# Redesigning a minibinder for LolB

The target is the outer-membrane lipoprotein LolB from Hahella.

Target sequence: MSKTFSGGRLFATLLTTLVALSGCQLTPPKETTLNAPDDWSQRKSALLAFDHWRLQGKLSVRRGDRLDSAIINEWNQQGERFAIHVSSSLLGLGATQIEGSPKGIRLSQPDNEPLFSERPQQLLEHALGWSIPIESLPYWVRGVPDVREPNQLTFSVDGELISIEQNGWLVEYSRFKQVGDLSLPEKITLTSEDARVKLAITEWRP

Starting binder: SFLSDPAFILIISILVIEIRRHPNENSIPEARRLLRLLRDRKKSGRGQTEESRRAMDQLHFAGLRFIREQEDAQE

Predicted complex (target, then binder):
């Protein structure tokens, strides 16, 4: 028997077994499905068209043993442009203004020179010590994946979006609110290997 | 790495399963170390198959769910 083929067949068999048993130990215990509801495409299109909005909320960020919190005083999204005003009682994050456009991101803090970068991820990592895909956040806060990147969605059996797996982040939705004709998230948990972010949206202003 | 992709994935899968079955105060640091090993393996993996990348992604997100669940339980 070929030892080379035996190794390959063991790997394929183990992977197939793990995938086939994925509902056991490695998945959430809730009643969920990977099958999108019949109206998902229509809901997704409506949410993607909703690209002018404001929100307010609170967030917390856990990194190792450190837990930081902040207030999102206003997040104003105007198509591909945004302005986020964040205030925090924690060191190094007093009143912070984050402005973005297709040309880049600008970060302004009290008593510091403003920082600009065409590379948002590197700027956030430098300034904050961790980063989040800032270009994906406007999609995720509305309850849709960033369509430019591979993703996997999980739904409740009732058709509610439960999670998005995308770009190394697990995005989980625990509460939605009806705002006009849209169902928009109110509570989101975002998890990576380096950080966990809880976002509580207290107000949507379409 | 000295280990082949199938052997590495098998070992990480077993460790993730054991951490989930027997959670304790060291579970979150252990899970984060396993996730960093997965990340480092993916970055160094010349010649990886799409099947092994998909398996590593599945393990990565399972680990992230575990970390979130354990941190929520501590709150």

None of these binders has been made or tested, so every structure and binding effect is a computed prediction.

## Round 1: A7E and R39K

Problem: What do A7E in helix 1 and R39K in helix 2 do to the starting binder?

Solution: The variant is predicted to bind more tightly and becomes the parent, the best design so far, on which replacements are made. The start has no reliable placement on LolB, but now binder Glu7 rests against target Phe11, and binder Lys39 forms a salt bridge with target Glu193. That charge pair may help position the binder, though either replacement could be responsible.

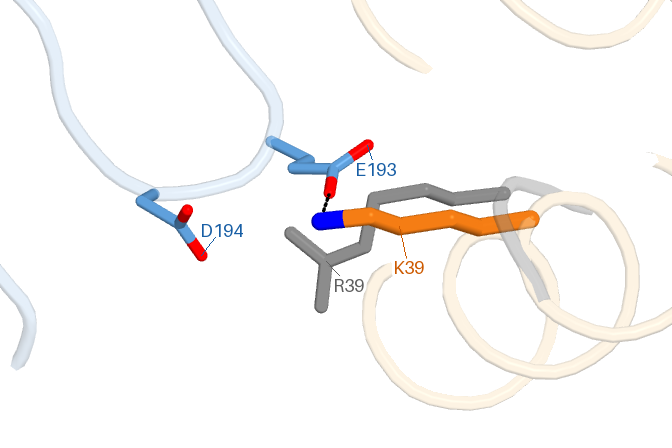
R39K near target Glu193 and Asp194, with the old side chain gray, the new one orange and target residues blue. Throughout, dashed lines are the polar contacts of just the one model drawn; the text counts only contacts that most of the models share.

## Round 2: L64Q and E71Y

Problem: How does the parent respond to L64Q and E71Y, both in helix 3?

Solution: Predicted binding is much weaker, with no dependable bound arrangement, so the parent stays. Its Leu64 sits against target Leu170, Thr191 and Ser192, while its Glu71 touches target Arg62 and pairs with target Arg196. Polar glutamine may suit the leucine's site poorly, and tyrosine gives up a negative charge beside the arginines.

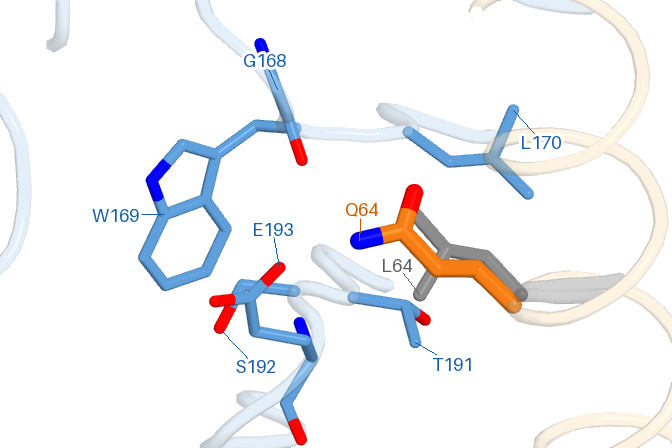
L64Q overlaid on the parent's pose, near target Leu170, Thr191 and Ser192.

## Round 3: R65Q and D72Y

Problem: What follows from R65Q and D72Y in helix 3?

Solution: This design is predicted to bind far more weakly and is dropped. In the parent, Arg65 hydrogen-bonds to target Ser163, pairs with target Glu165 and leans on target Leu170, while binder Asp72 pairs with target Arg196. Both replacements remove a charge from a salt bridge, which may be why the variant cannot be placed reliably.

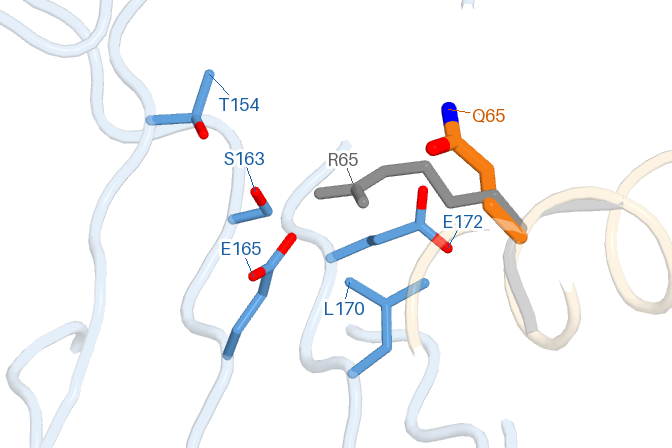
R65Q overlaid on the parent's pose, near target Ser163, Glu165 and Leu170.

## Round 4: R20M and F61M

Problem: What happens with two methionines, R20M in helix 1 and F61M in helix 3?

Solution: Modelled binding weakens sharply, the placement becomes uncertain, and the parent stands. Binder Arg20 has no consistent partner, but binder Phe61 lies across target Glu165, Gly168, Trp169 and Leu170. Trading that flat ring for a flexible chain is the likelier cause.

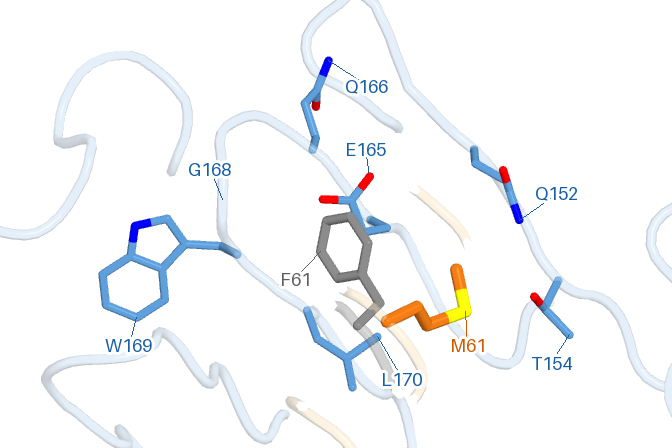
F61M beside target Glu165, Gly168, Trp169 and Leu170.

## Round 5: R68H and E71W

Problem: How does helix 3 fare with R68H and E71W?

Solution: The variant is expected to bind much more weakly and is set aside, lacking a credible docked position. The parent's Arg68 forms a salt bridge with target Glu172 and lies against target Arg196, the charge partner of binder Glu71. Short, mostly neutral histidine and uncharged tryptophan probably sustain neither bridge.

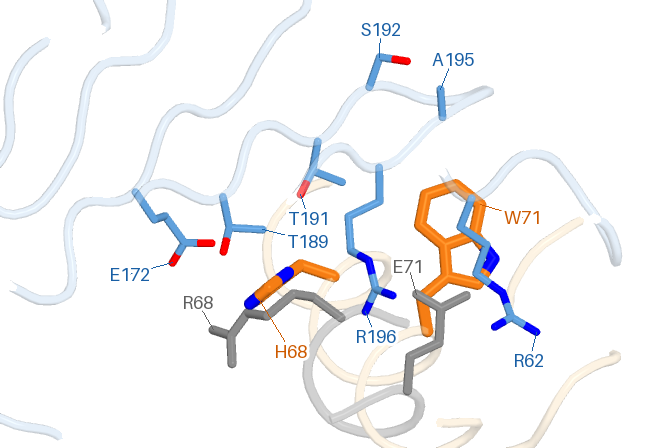
R68H and E71W near target Arg62, Glu172 and Arg196.

## Round 6: L64W and R65T

Problem: What is the effect of the helix 3 neighbours L64W and R65T?

Solution: Binding is predicted to be far weaker, with no settled pose, and neither is kept. Binder Leu64 and Arg65 both contact target Leu170 in the parent. Tryptophan may be too bulky there, while threonine is uncharged and probably too short to reach target Glu165.

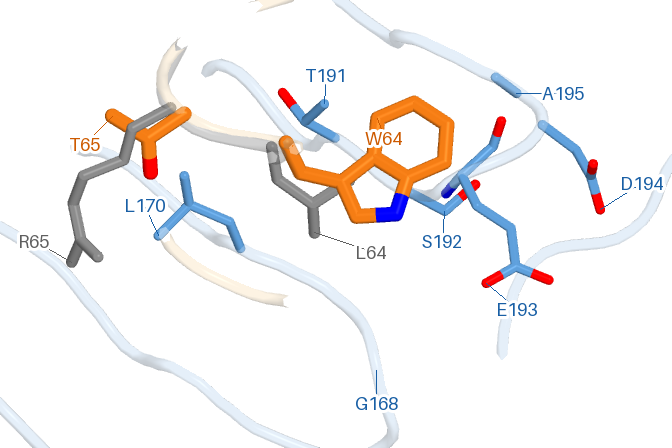
L64W and R65T overlaid on the parent's pose, near target Leu170, Thr191 and Ser192.

## Round 7: I9V and S13A

Problem: Do I9V and S13A in helix 1 change anything?

Solution: The design is predicted to bind more tightly, and both replacements carry forward. Binder Val9 keeps isoleucine's contact with target Leu15, and binder Ala13 grazes target Val19, where serine had no regular partner. Binder Glu7 and Leu10 lose contact with target Phe11. Alanine's preference for helices may help, but the contacts do not clearly explain the gain.

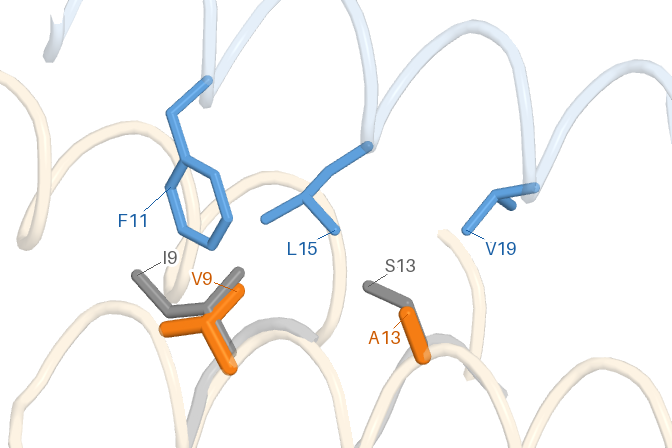
I9V and S13A with target Phe11, Leu15 and Val19.

## Round 8: H60Y

Problem: What does H60Y in helix 3 do alone?

Solution: It tightens predicted binding and joins the parent. Like histidine, binder Tyr60 rests on target Gly168 and hydrogen-bonds to its backbone, but it adds a hydrogen bond to target Glu193. Binder Arg36 also gains a salt bridge with target Asp194. Tyrosine's longer reach seems to let it link two target loops.

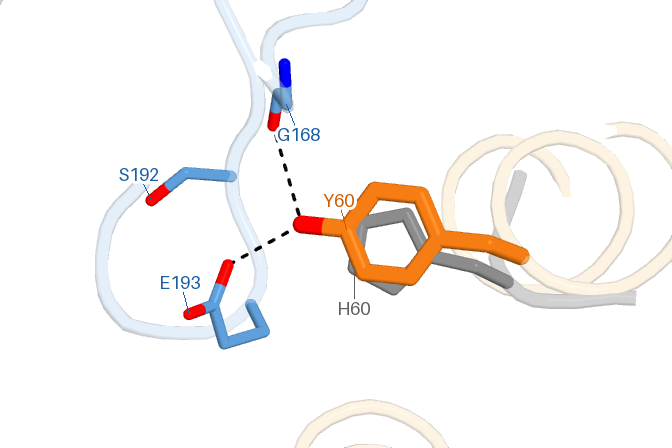
H60Y with target Gly168, Ser192 and Glu193.

## Round 9: R20Y and F61R

Problem: What comes of R20Y in helix 1 with F61R in helix 3?

Solution: The variant is predicted to bind far more weakly, has no trustworthy placement and is discarded. In this parent, Arg20 touches target Leu26, and binder Phe61 still covers the patch around target Trp169. Flexible, charged arginine may substitute poorly for the ring, although either replacement could matter.

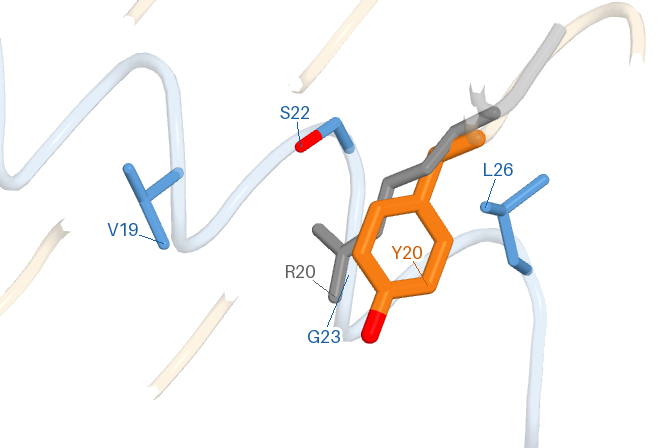
R20Y overlaid on the parent's pose, near target Val19, Ser22 and Leu26.

## Round 10: A13L and F61H

Problem: How do A13L in helix 1 and F61H in helix 3 compare with the parent?

Solution: Computed binding is much weaker and the pose unreliable, so the parent remains. Its Ala13 only brushes target Leu15, and a larger leucine might crowd that spot. Histidine keeps a ring at binder position 61, but perhaps one too small and polar to cover target Trp169 and Leu170.

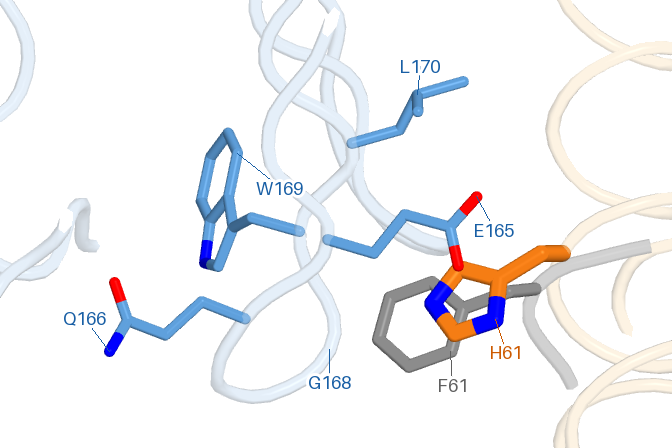
F61H beside target Glu165, Trp169 and Leu170.

## Round 11: I17A and S52D

Problem: Where do I17A in helix 1 and S52D in helix 3 lead?

Solution: This variant is predicted to bind more tightly and takes over as parent. Binder Ile17 lay against target Leu18 and Ser22, whereas alanine just skims target Val19. Binder position 52 has no lasting contact before or after, and binder Arg68 loses a backbone hydrogen bond to target Arg196. These contacts leave the improvement unexplained.

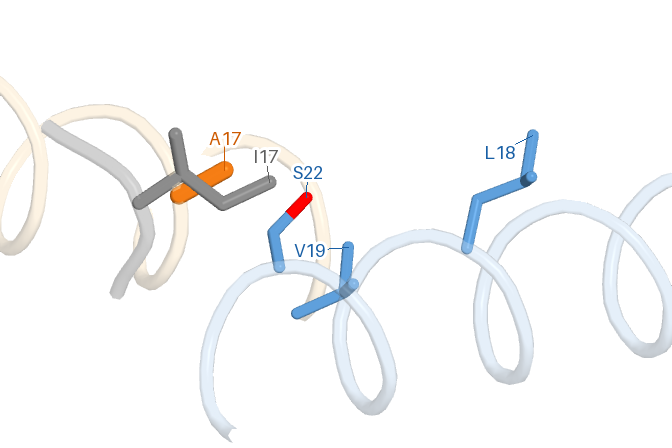
I17A with target Leu18, Val19 and Ser22.

## Round 12: R32Q and L59Y

Problem: What results from R32Q in helix 2 and L59Y in helix 3?

Solution: Predicted binding is about the same, and the parent is retained. Binder Arg32 hydrogen-bonds to the backbone of target Glu193, which glutamine hardly reaches. Binder Tyr59 settles against target Leu15, where leucine only grazed target Val19. The binder shifts, pairing its Glu75 with target Arg62 and restoring the Arg68 backbone bond while shedding some helix 1 contacts, so gains and losses may cancel.

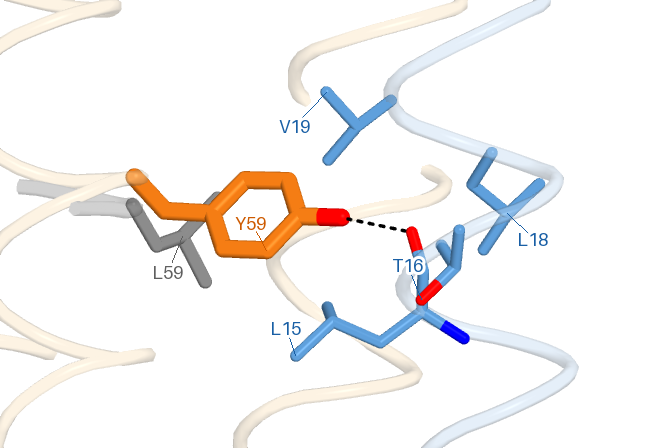
L59Y near target Leu15 and Val19.

## Round 13: F61M and D72E

Problem: What if F61M comes with D72E, also in helix 3?

Solution: The design is expected to bind much more weakly and is not kept, its position on LolB being unresolved. Glutamate preserves the charge that binder Asp72 offers target Arg196, whereas methionine again removes the ring beside target Trp169. As in round 4, suspicion falls on F61M.

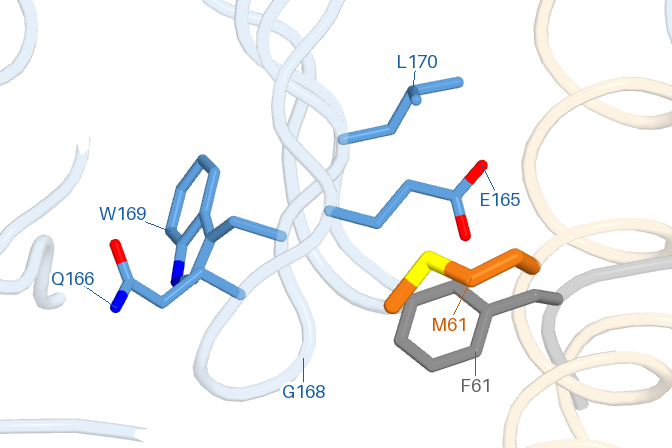
F61M near target Gly168, Trp169 and Leu170.

## Round 14: E69S and D72E

Problem: How does D72E behave alongside E69S in the same helix?

Solution: Modelled binding is essentially unchanged, so the parent stays. Binder Glu72 keeps the salt bridge with target Arg196, and binder position 69 swaps a faint contact with target Thr27 for one with Leu26. Binder Leu10 and Leu64 lose contact with target Leu15 and Leu170, respectively. Either acid appears acceptable at position 72, further implicating F61M in round 13.

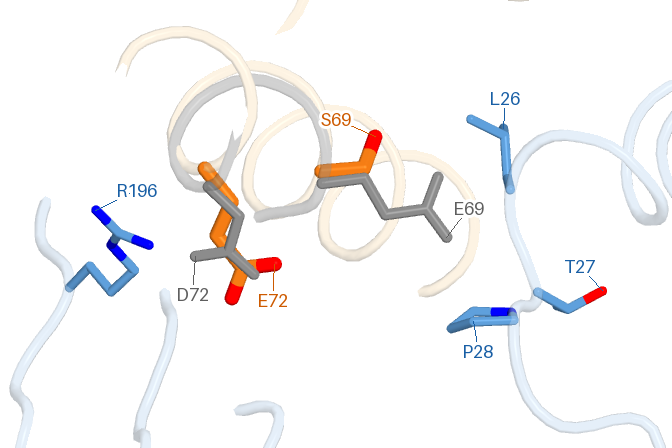
E69S and D72E with target Leu26, Thr27 and Arg196.

## Round 15: L35A and F61Y

Problem: What do L35A in helix 2 and F61Y in helix 3 bring?

Solution: The variant is predicted to bind more tightly and becomes the parent. Binder Tyr61 keeps phenylalanine's contacts and adds hydrogen bonds to the backbone of target Gln166 and Gly168. Binder position 35 only brushes target Glu193 either way. The pose shifts, and binder Arg20 leaves target Leu26. The added hydroxyl plausibly explains the gain, though L35A may contribute.

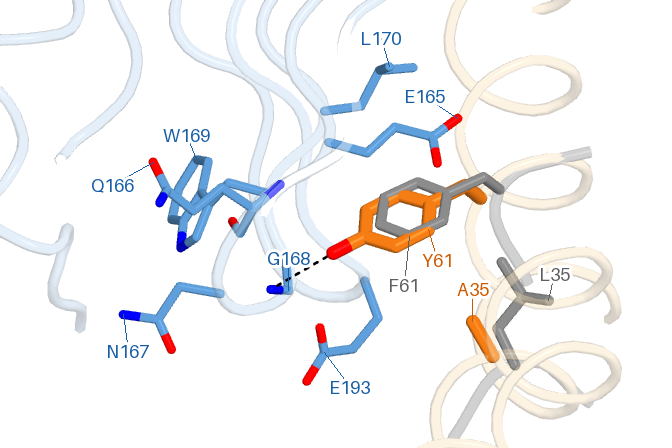
F61Y and L35A with target Gln166, Gly168, Trp169 and Glu193.

## Round 16: V9I and H22N

Problem: What happens when V9I restores isoleucine in helix 1 and H22N alters a loop?

Solution: Predicted binding becomes far weaker, with no convincing pose, and both are dropped. Neither Val9 nor His22 of the parent contacts the target consistently, so the contacts offer no explanation. An effect on the binder's own fold is possible.

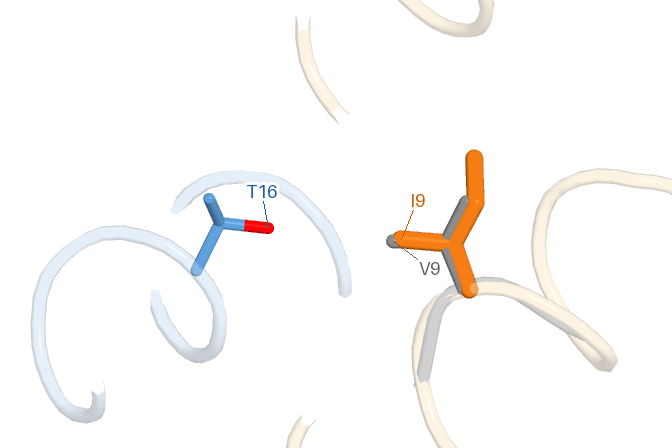
V9I overlaid on the parent's pose, near target Thr16.

## Round 17: R32M and E75D

Problem: How do R32M in helix 2 and E75D at the binder's tail fare?

Solution: The design is predicted to bind much more weakly and cannot be positioned with confidence, so the parent stands. Its Arg32 hydrogen-bonds to the backbone of target Glu193, and its Glu75 forms salt bridges with target Arg62, Arg196 and Lys198. Methionine's side chain cannot donate that bond, and aspartate may be too short for those bridges. Round 12 tolerates losing Arg32, which hints at E75D without isolating it.

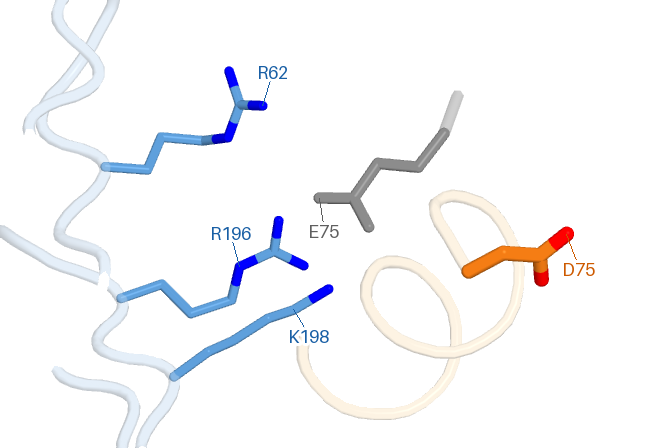
E75D overlaid on the parent's pose, near target Arg62, Arg196 and Lys198.

## The resulting design

The best design comes from round 15 and is predicted to bind far more tightly than the start. It carries A7E, I9V, S13A, I17A, L35A, R39K, S52D, H60Y and F61Y.

Final binder: SFLSDPEFVLIIAILVAEIRRHPNENSIPEARRLARLLKDRKKSGRGQTEEDRRAMDQLYYAGLRFIREQEDAQE

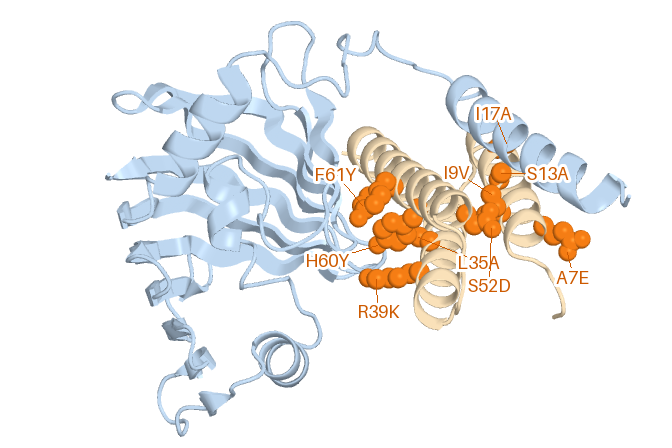
The final complex, with the target pale blue, the binder pale orange and side chains that differ from the start as orange spheres.

## What LolB wants from a binder

The predictions favor an interface carried by binder helix 3. Tyrosines at positions 60 and 61 combine ring packing with hydrogen bonds around target Gly168, and Leu64 supplies a medium-sized nonpolar side chain beside target Leu170 and Thr191.

Around this core, they favor matched charges. Binder Arg65 and Arg68 meet target Glu165 and Glu172, while acids at binder positions 71, 72 and 75 face the target's cluster of Arg62, Arg196 and Lys198. From helix 2, binder Arg32, Arg36 and Lys39 engage the target loop bearing Glu193 and Asp194. Smaller side chains at binder positions 9, 13 and 17 accompany gains, for unclear reasons.

The predictions argue against methionine, arginine or histidine at binder position 61, glutamine or tryptophan at 64, neutralizing the salt bridges of helix 3, and shortening Glu75. Each warning rests on paired replacements, so the blame on any single one remains an inference.